User: The target is a colicin E3/pyocin S6 family cytotoxin from Actinomycetes: MVWSPIPEDCFLRNLRQIYKYGERRWVSEDGKRIYTWDGEHGGEVEVYDKRGRHLGVVHPFSRALIKPAVRGRSIDV

The starting antibody Fv, with heavy (HC) and light (LC) chains each numbered sequentially, is: VH: EVKLQESGPSLVKPSQTLSLTCSVTGDVDPEDLYSWIRQFPGNRLEYMGFVMEGNNANYNPSLKSRISITRDTSKNQYYLDLNSVTTEDTAVYYCANTLGEYWGQGTTVTVSS VL: DIELTQSPATLSVTPGNSVSISCRASQSVQYSGGVNMLFWYQQKSHESPRLLIKYANQLLSGIPSRFSGSGSGTDFTLSINSVETEDLAVYFCQQSHRPPVTFGGGTKLEIK

Predicted structure:
């Protein structure tokens, strides 16, 4: 399994990065969205709401929704 | 529903700066991104760029020395400045959300003496 | 840049017949999970482009089911089954896999 790095054209590079529980997270300007990078599956940007509920996977360049929310998936906020 | 409307001058002289505004109204998603696209005579479409958080923009490299795209999220307005225009910049200018779901009606800009 | 080449440049068709429009990318536009970042637009005279199909094969709500998309990687097809007179338009493909976003040169569909 190859860990994919964050692309140079990825929108995450324009967002505020934080660390929580030992992992990187990115926060939208209004604080309502949390993003994470998953490099294990070819590189995916996971999106969560401010309560940590999964909202889907978005494209790292265009931010287009490419996978829907996974029911029950969350992160600790 | 989201509505987009381009505004600005229809005639610009060569060597001047073309400045356009895209006004976005309706049920606006604050996470949505907005782009400028132009269409030349003969139908060819050219993606010009889009603007992200912090007024960071992704530009078509063919325009990178002449283009600036910015936003004012408090007004839901997006701005295009294209410097040093020539007659080859004559086109219909559109704004659209980057996903392509909503387009303005376009504004025709002619570059002529 | 990922170049998109559409063919043919122009089609003439009798209503009721079917057509296919090709879009070939110079590099793969396929992203994670097999998702193709390839989009099809319709543009009627004096109108803005209208998104028909996203991700190569997903028809947008409100678009007639006679439109369909297929293909993967570098080779894509827009199909119109049983063309209607209202389908007179120019059709464009577009990719957003890698910057800059690019469009195909367009295919003009004429009705006989």
């Amino acid at each position: 399994m190859v860990w994919s790095p964050i692309p140079e054209d990825c929108f995450l590079r324009n967002l505020r990065q934080i660390y929580k529980y030992g992992e990187r997270r990115w926060v939208s300007e209004d604080g309502k969205r949390i993003y994470t990078w998953d490099g294990e599956h070819g590189g995916e940007v996971e999106v969560y709401d401010k309560r940590g509920r999964h909202l889907g996977v978005v494209h790292p360049f265009s931010r287009a929704l490419i996978k829907p929310a996974v029911r029950g998936r969350s992160i600790d906020v | 529903e989201v509505k987009l409307q381009e505004s600005g001058p229809s005639l610009v002289k060569p060597s001047q700066t073309l400045s356009l505004t895209c006004s976005v109204t309706g049920d606006v998603d604050p996470e949505d991104l907005y782009s400028w696209i132009r269409q030349f005579p003969g139908n060819r479409l050219e993606y010009m760029g889009f603007v992200m958080e912090g007024n960071n923009a992704n530009y078509n490299p063919s325009l990178k020395s002449r283009i600036s795209i910015t936003r004012d999220t408090s007004k839901n307005q997006y701005y295009l400045d294209l410097n040093s225009v020539t007659t080859e910049d004559t086109a219909v200018y559109y704004c659209a959300n980057t996903l392509g779901e909503y387009w303005g009606q376009g504004t025709t800009v002619t570059v002529s003496s | 840049d990922i170049e998109l080449t559409q063919s043919p440049a122009t089609l003439s068709v009798t209503p009721g017949n079917s057509v296919s429009i090709s879009c070939r990318a110079s590099q793969s536009v396929q992203y994670s999970g097999g998702v193709n970042m390839l989009f099809w637009y319709q543009q009627k005279s004096h109108e803005s482009p209208r998104l028909l199909i996203k991700y190569a094969n997903q028809l947008l709500s409100g678009i007639p089911s006679r439109f369909s998309g297929s293909g993967s990687g570098t080779d894509f097809t827009l199909s119109i089954n049983s063309v209607e007179t209202e389908d007179l338009a120019v059709y464009f493909c577009q990719q957003s896999h890698r910057p800059p976003v690019t469009f195909g040169g367009g295919t003009k569909l004429e009705i006989k």

Reply: Every gain, loss and neutral effect here, like every structure, is computed rather than measured.

User: The first variant changes LC serine 32 to lysine and LC serine 96 to isoleucine. The former grazes target His41 and Gly43, the latter His59, Phe61 and Ser62. What happens?

Reply: Predicted affinity rises, and this becomes the working design. The lysine hydrogen-bonds to the target's Gly42 and Gly43 backbone and lies against Glu44, while the isoleucine rests on Ser62. Longer side chains probably bridge gaps the serines leave.

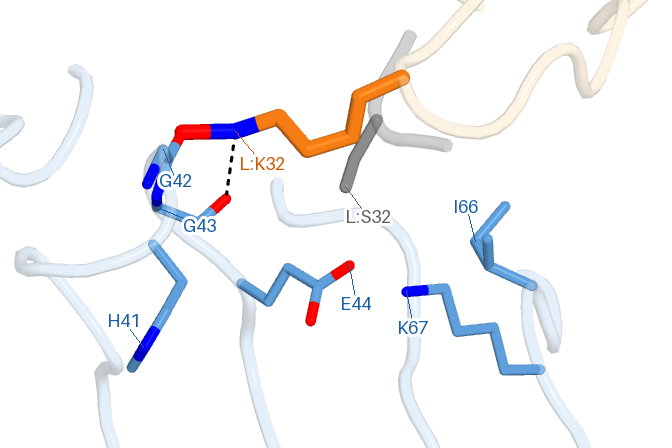
LC serine 32 to lysine near target Gly42, Gly43 and Glu44, with the old side chain gray, the new orange and the target blue. In every panel, a dashed line is a polar contact in that particular model; the text follows the consensus of the predictions, so the two can differ.

User: What about HC glutamate 31 to glycine and HC glutamate 53 to glutamine? Both glutamates form salt bridges with target Arg63, and the first also hydrogen-bonds to Ser28 and Tyr35.

Reply: The predicted loss is large. The glycine only brushes target Arg33, and the glutamine retains just Glu29. Leaving Arg63 without either acidic partner is a likely cause.

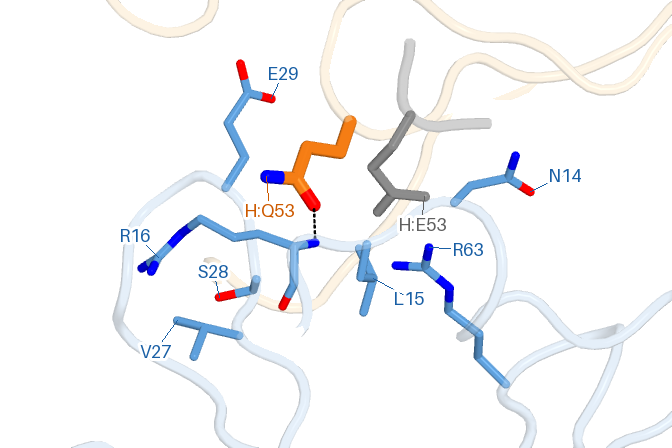
HC glutamate 53 to glutamine, with target Leu15, Glu29 and Arg63.

User: And HC phenylalanine 50 to aspartate with LC valine 101 to glutamate? Both original residues sit against target Phe61.

Reply: This is predicted to bind far worse. The glutamate still reaches Phe61, but the aspartate has no stable contact. The target's nonpolar ring presumably offers little compensation for stripping water from charged groups.

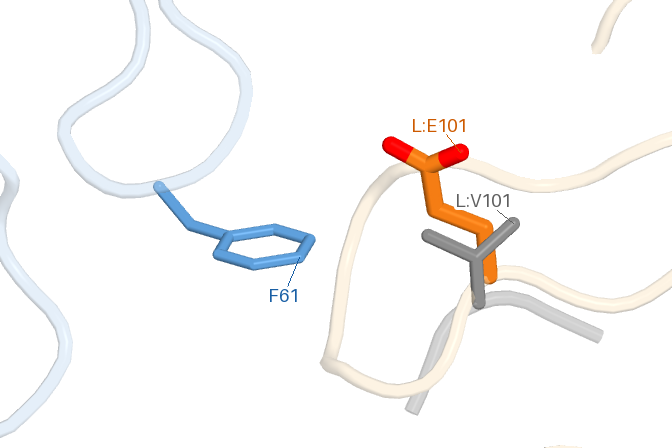
LC valine 101 to glutamate beside target Phe61.

User: Next come LC glutamine 30 to threonine and LC histidine 97 to asparagine. The glutamine has no lasting contact, and the histidine hydrogen-bonds to target His59.

Reply: The pair is predicted to be neutral and is not kept. The threonine stays unengaged, while the asparagine bonds to His59 through both side chain and backbone, an extra bond with no evident net benefit here.

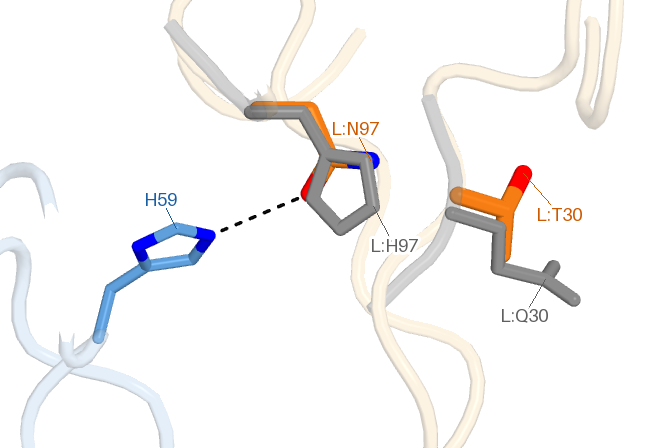
LC histidine 97 to asparagine and LC glutamine 30 to threonine, with target His59.

User: Suppose LC histidine 97 to asparagine comes instead with HC leucine 99 to threonine, where the leucine touches target Ala64?

Reply: That ranks higher, and both substitutions enter the working design. The asparagine again bonds twice to target His59, and the threonine holds Ala64. A smaller, more polar residue may fit there, though neither substitution is tested alone.

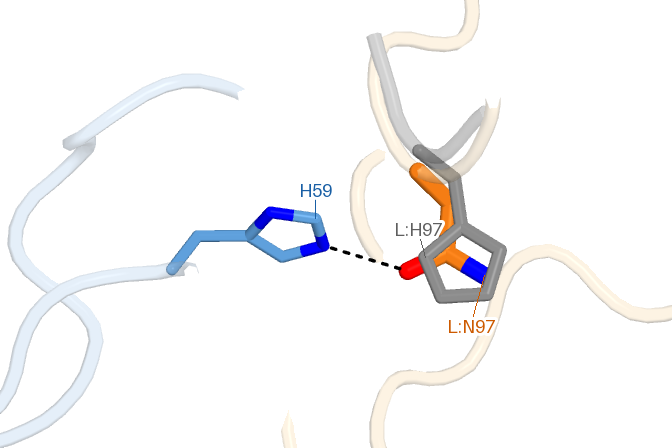
LC histidine 97 to asparagine beside target His59.

User: How about HC phenylalanine 50 to aspartate with LC tyrosine 55 to aspartate? The phenylalanine contacts target Phe61, and the tyrosine hydrogen-bonds to the Leu65 backbone.

Reply: Predicted affinity falls. Each aspartate merely skims its partner, probably because it is too short to replace the aromatic residue's packing or hydrogen bond.

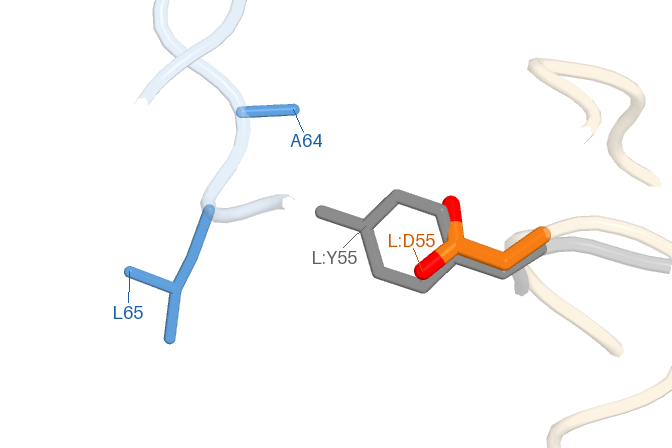
LC tyrosine 55 to aspartate near target Ala64 and Leu65.

User: Consider HC asparagine 56 to leucine and LC tyrosine 31 to isoleucine. The asparagine hydrogen-bonds to target Asn14, and the tyrosine lies across His59, Pro60 and Ile66.

Reply: This is predicted to be deleterious. The leucine touches Asn14 without bonding, and the isoleucine reaches only Ile66. Either the missing bond or the reduced coverage could be responsible.

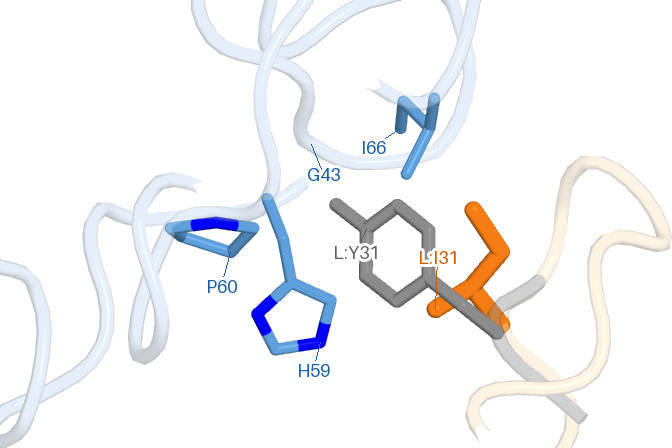
LC tyrosine 31 to isoleucine, with target His59, Pro60 and Ile66.

User: What of LC lysine 32 to tyrosine and LC glycine 34 to threonine? The lysine bonds to the target's Gly42 and Gly43 backbone, while the binder's glycine has no consistent partner.

Reply: There is a predicted gain, and the working design takes both. The tyrosine settles against target His41 and Gly42, and the threonine against Ile66 and Lys67. HC Asn58 also picks up target Phe61. The broader packing seems to outweigh the lost hydrogen bonds.

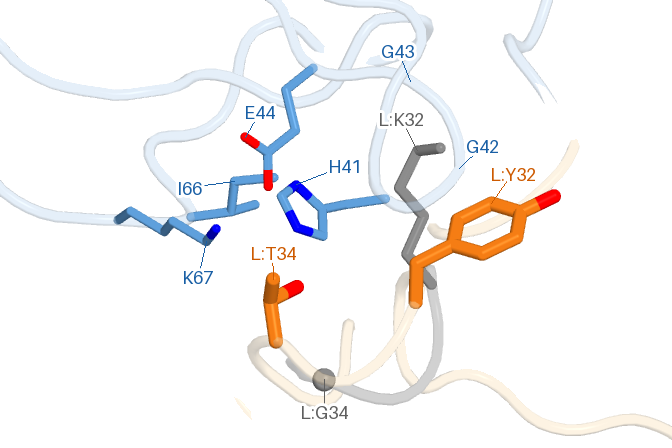
LC lysine 32 to tyrosine and LC glycine 34 to threonine, with target His41, Gly42, Ile66 and Lys67.

User: And HC asparagine 58 to histidine with LC leucine 60 to glutamate? Only the asparagine steadily touches the target, at Phe61.

Reply: Predicted affinity is about the same, so the working design stands. The histidine preserves that contact and the glutamate makes none, which may explain the tolerance.

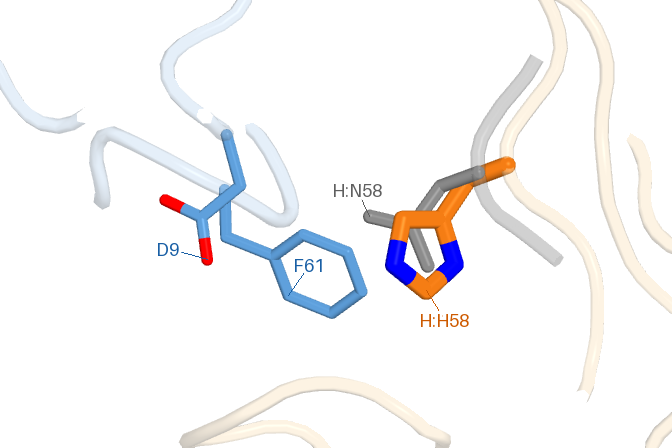
HC asparagine 58 to histidine near target Asp9 and Phe61.

User: Take HC methionine 52 to leucine and HC asparagine 55 to glycine. The methionine rests on target Phe11 and Asn14, and the asparagine has no regular contact.

Reply: The variant ranks about level and is not adopted. The leucine meets the same two residues, apparently an adequate hydrophobic substitute, and the glycine adds no contact.

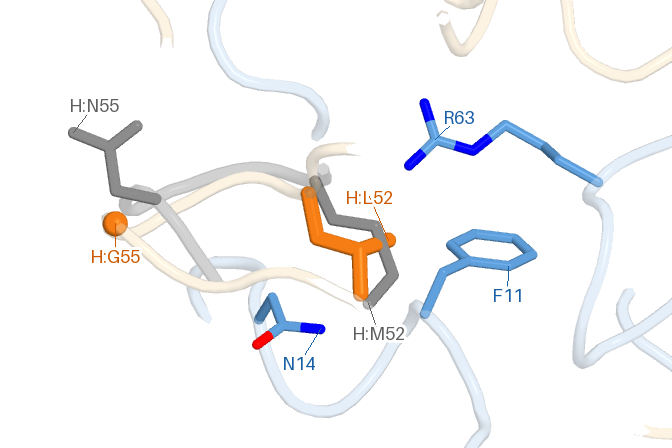
HC methionine 52 to leucine and HC asparagine 55 to glycine, with target Phe11 and Asn14.

User: What follows from HC glutamate 53 to arginine and LC tyrosine 55 to histidine? The glutamate pairs with target Arg63 and touches Asn14, Leu15 and Glu29. The tyrosine bonds to the target's Leu65 backbone.

Reply: Predicted affinity falls sharply. Both new residues make only glancing contacts, and target Arg63 also loses its salt bridge to HC Glu31 and its packing with HC Leu33. A positive charge near Arg63 plausibly unsettles that whole cluster, although the lost tyrosine bond may contribute.

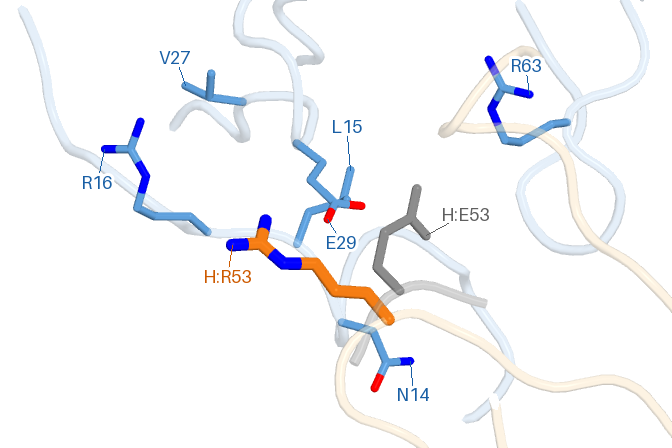
HC glutamate 53 to arginine, with target Asn14, Arg16, Glu29 and Arg63.

User: How do HC glutamate 31 to alanine and LC tyrosine 32 to asparagine fare? The glutamate engages target Arg33, Tyr35 and Arg63, close to the like-charged Asp30. The tyrosine covers target His41 and Gly42.

Reply: Together they are predicted to be neutral, and neither is kept. The alanine loses the salt bridge and Tyr35 bond but retains Arg33 packing and a backbone bond to Arg63. The asparagine bonds to the target backbone from His41 to Gly43. Those bonds, less repulsion from Asp30 and a new salt bridge from HC Asp29 to target Arg33 may offset the losses.

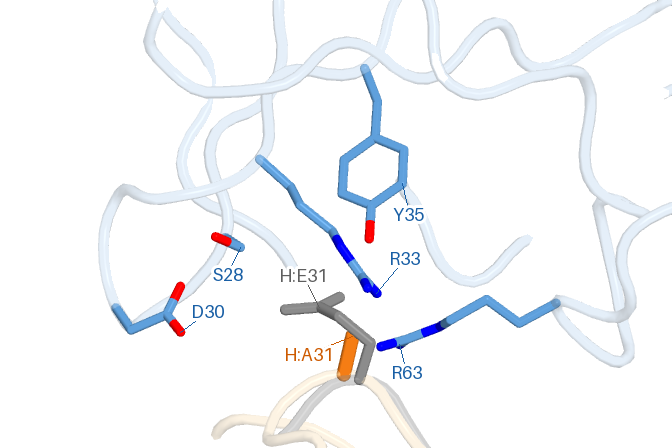
HC glutamate 31 to alanine, with target Asp30, Arg33, Tyr35 and Arg63.

User: What about HC threonine 98 to leucine and LC isoleucine 96 to valine? The threonine just reaches target Ser62, and the isoleucine sits against it.

Reply: The variant is predicted to bind worse. Both new residues contact Ser62, while HC Asn58 loses target Phe61 and LC Tyr55 gains Ala64. These contacts do not clearly explain the result.

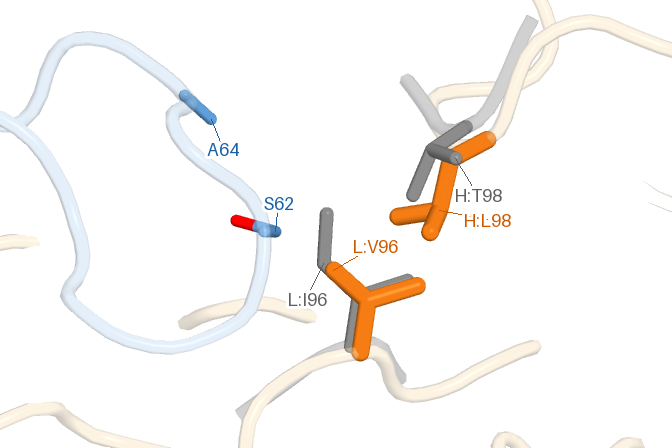
LC isoleucine 96 to valine and HC threonine 98 to leucine, with target Ser62 and Ala64.

User: Next are LC tyrosine 31 to glutamate and LC tyrosine 32 to glutamine. The first tyrosine spans target His59, Pro60 and Ile66 and bonds to the Gly43 backbone. The second lies on target His41 and Gly42.

Reply: This ranks far lower. The glutamate keeps only His59, the glutamine bonds to the Gly43 backbone, and contacts with target Phe61, Ser62 and Lys67 disappear elsewhere. Since an earlier variant tolerates asparagine at LC 32, losing the LC 31 ring is the likelier cause.

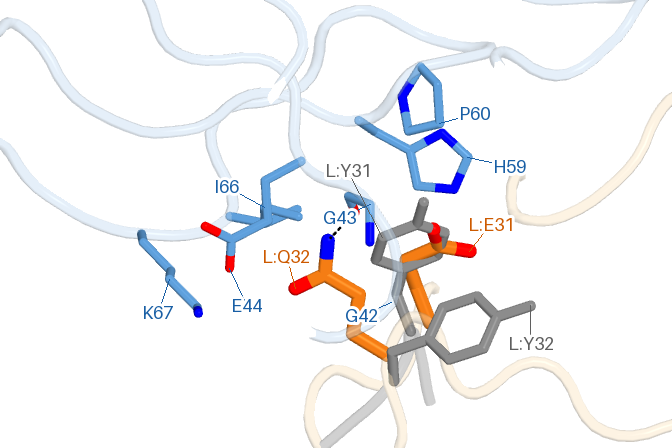
LC tyrosine 31 to glutamate and LC tyrosine 32 to glutamine, with target Gly43, His59, Pro60 and Ile66.

User: And HC threonine 99 to aspartate with LC tyrosine 31 to phenylalanine? The threonine touches target Ala64, and the tyrosine has the contacts just described.

Reply: The pair is predicted to be strongly deleterious. The phenylalanine preserves the ring packing but lacks the bond to target Gly43, the aspartate leaves Ala64, and LC Ile96 loses target Ser62. The missing hydroxyl, a charge beside nonpolar Ala64, or both could account for it.

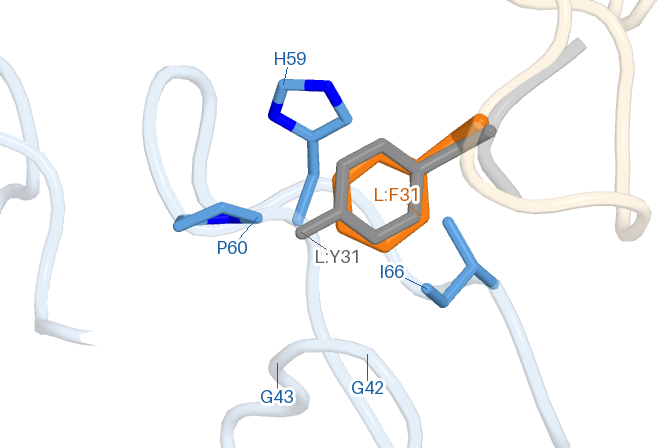
LC tyrosine 31 to phenylalanine, with target Gly43, His59, Pro60 and Ile66.

User: Which design ranks highest overall?

Reply: The eighth variant, which is predicted to bind far better than the start. It carries HC Thr99 and LC Tyr32, Thr34, Ile96 and Asn97: VH: EVKLQESGPSLVKPSQTLSLTCSVTGDVDPEDLYSWIRQFPGNRLEYMGFVMEGNNANYNPSLKSRISITRDTSKNQYYLDLNSVTTEDTAVYYCANTTGEYWGQGTTVTVSS VL: DIELTQSPATLSVTPGNSVSISCRASQSVQYYGTVNMLFWYQQKSHESPRLLIKYANQLLSGIPSRFSGSGSGTDFTLSINSVETEDLAVYFCQQINRPPVTFGGGTKLEIK

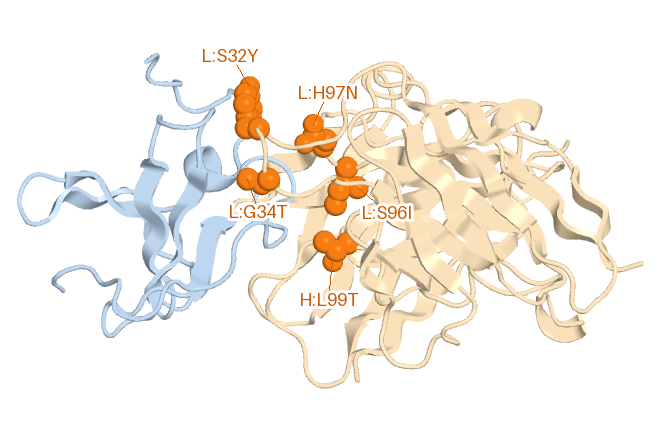
The whole final complex, with the target pale blue, the binder pale orange and side chains that differ from the start as orange spheres.

User: What does this target want from a binder?

Reply: The predictions favor an acidic partner for target Arg63, especially HC Glu53, and nonpolar residues at HC 50 and LC 101 around target Phe61. They favor tyrosine at LC 31, covering target His59, Pro60 and Ile66, and at LC 55, reaching the Leu65 backbone. Predicted gains come with LC 32 packing against or bonding to the target's His41 to Gly43 loop, alongside LC Thr34, LC Ile96, LC Asn97 and a small, uncharged HC Thr99.

Because substitutions come in pairs, these individual roles are inferences. The predictions argue against acids beside target Phe61 or Ala64, a positive charge at HC 53, removing both acids from target Arg63, and replacing the tyrosines at LC 31 and LC 55.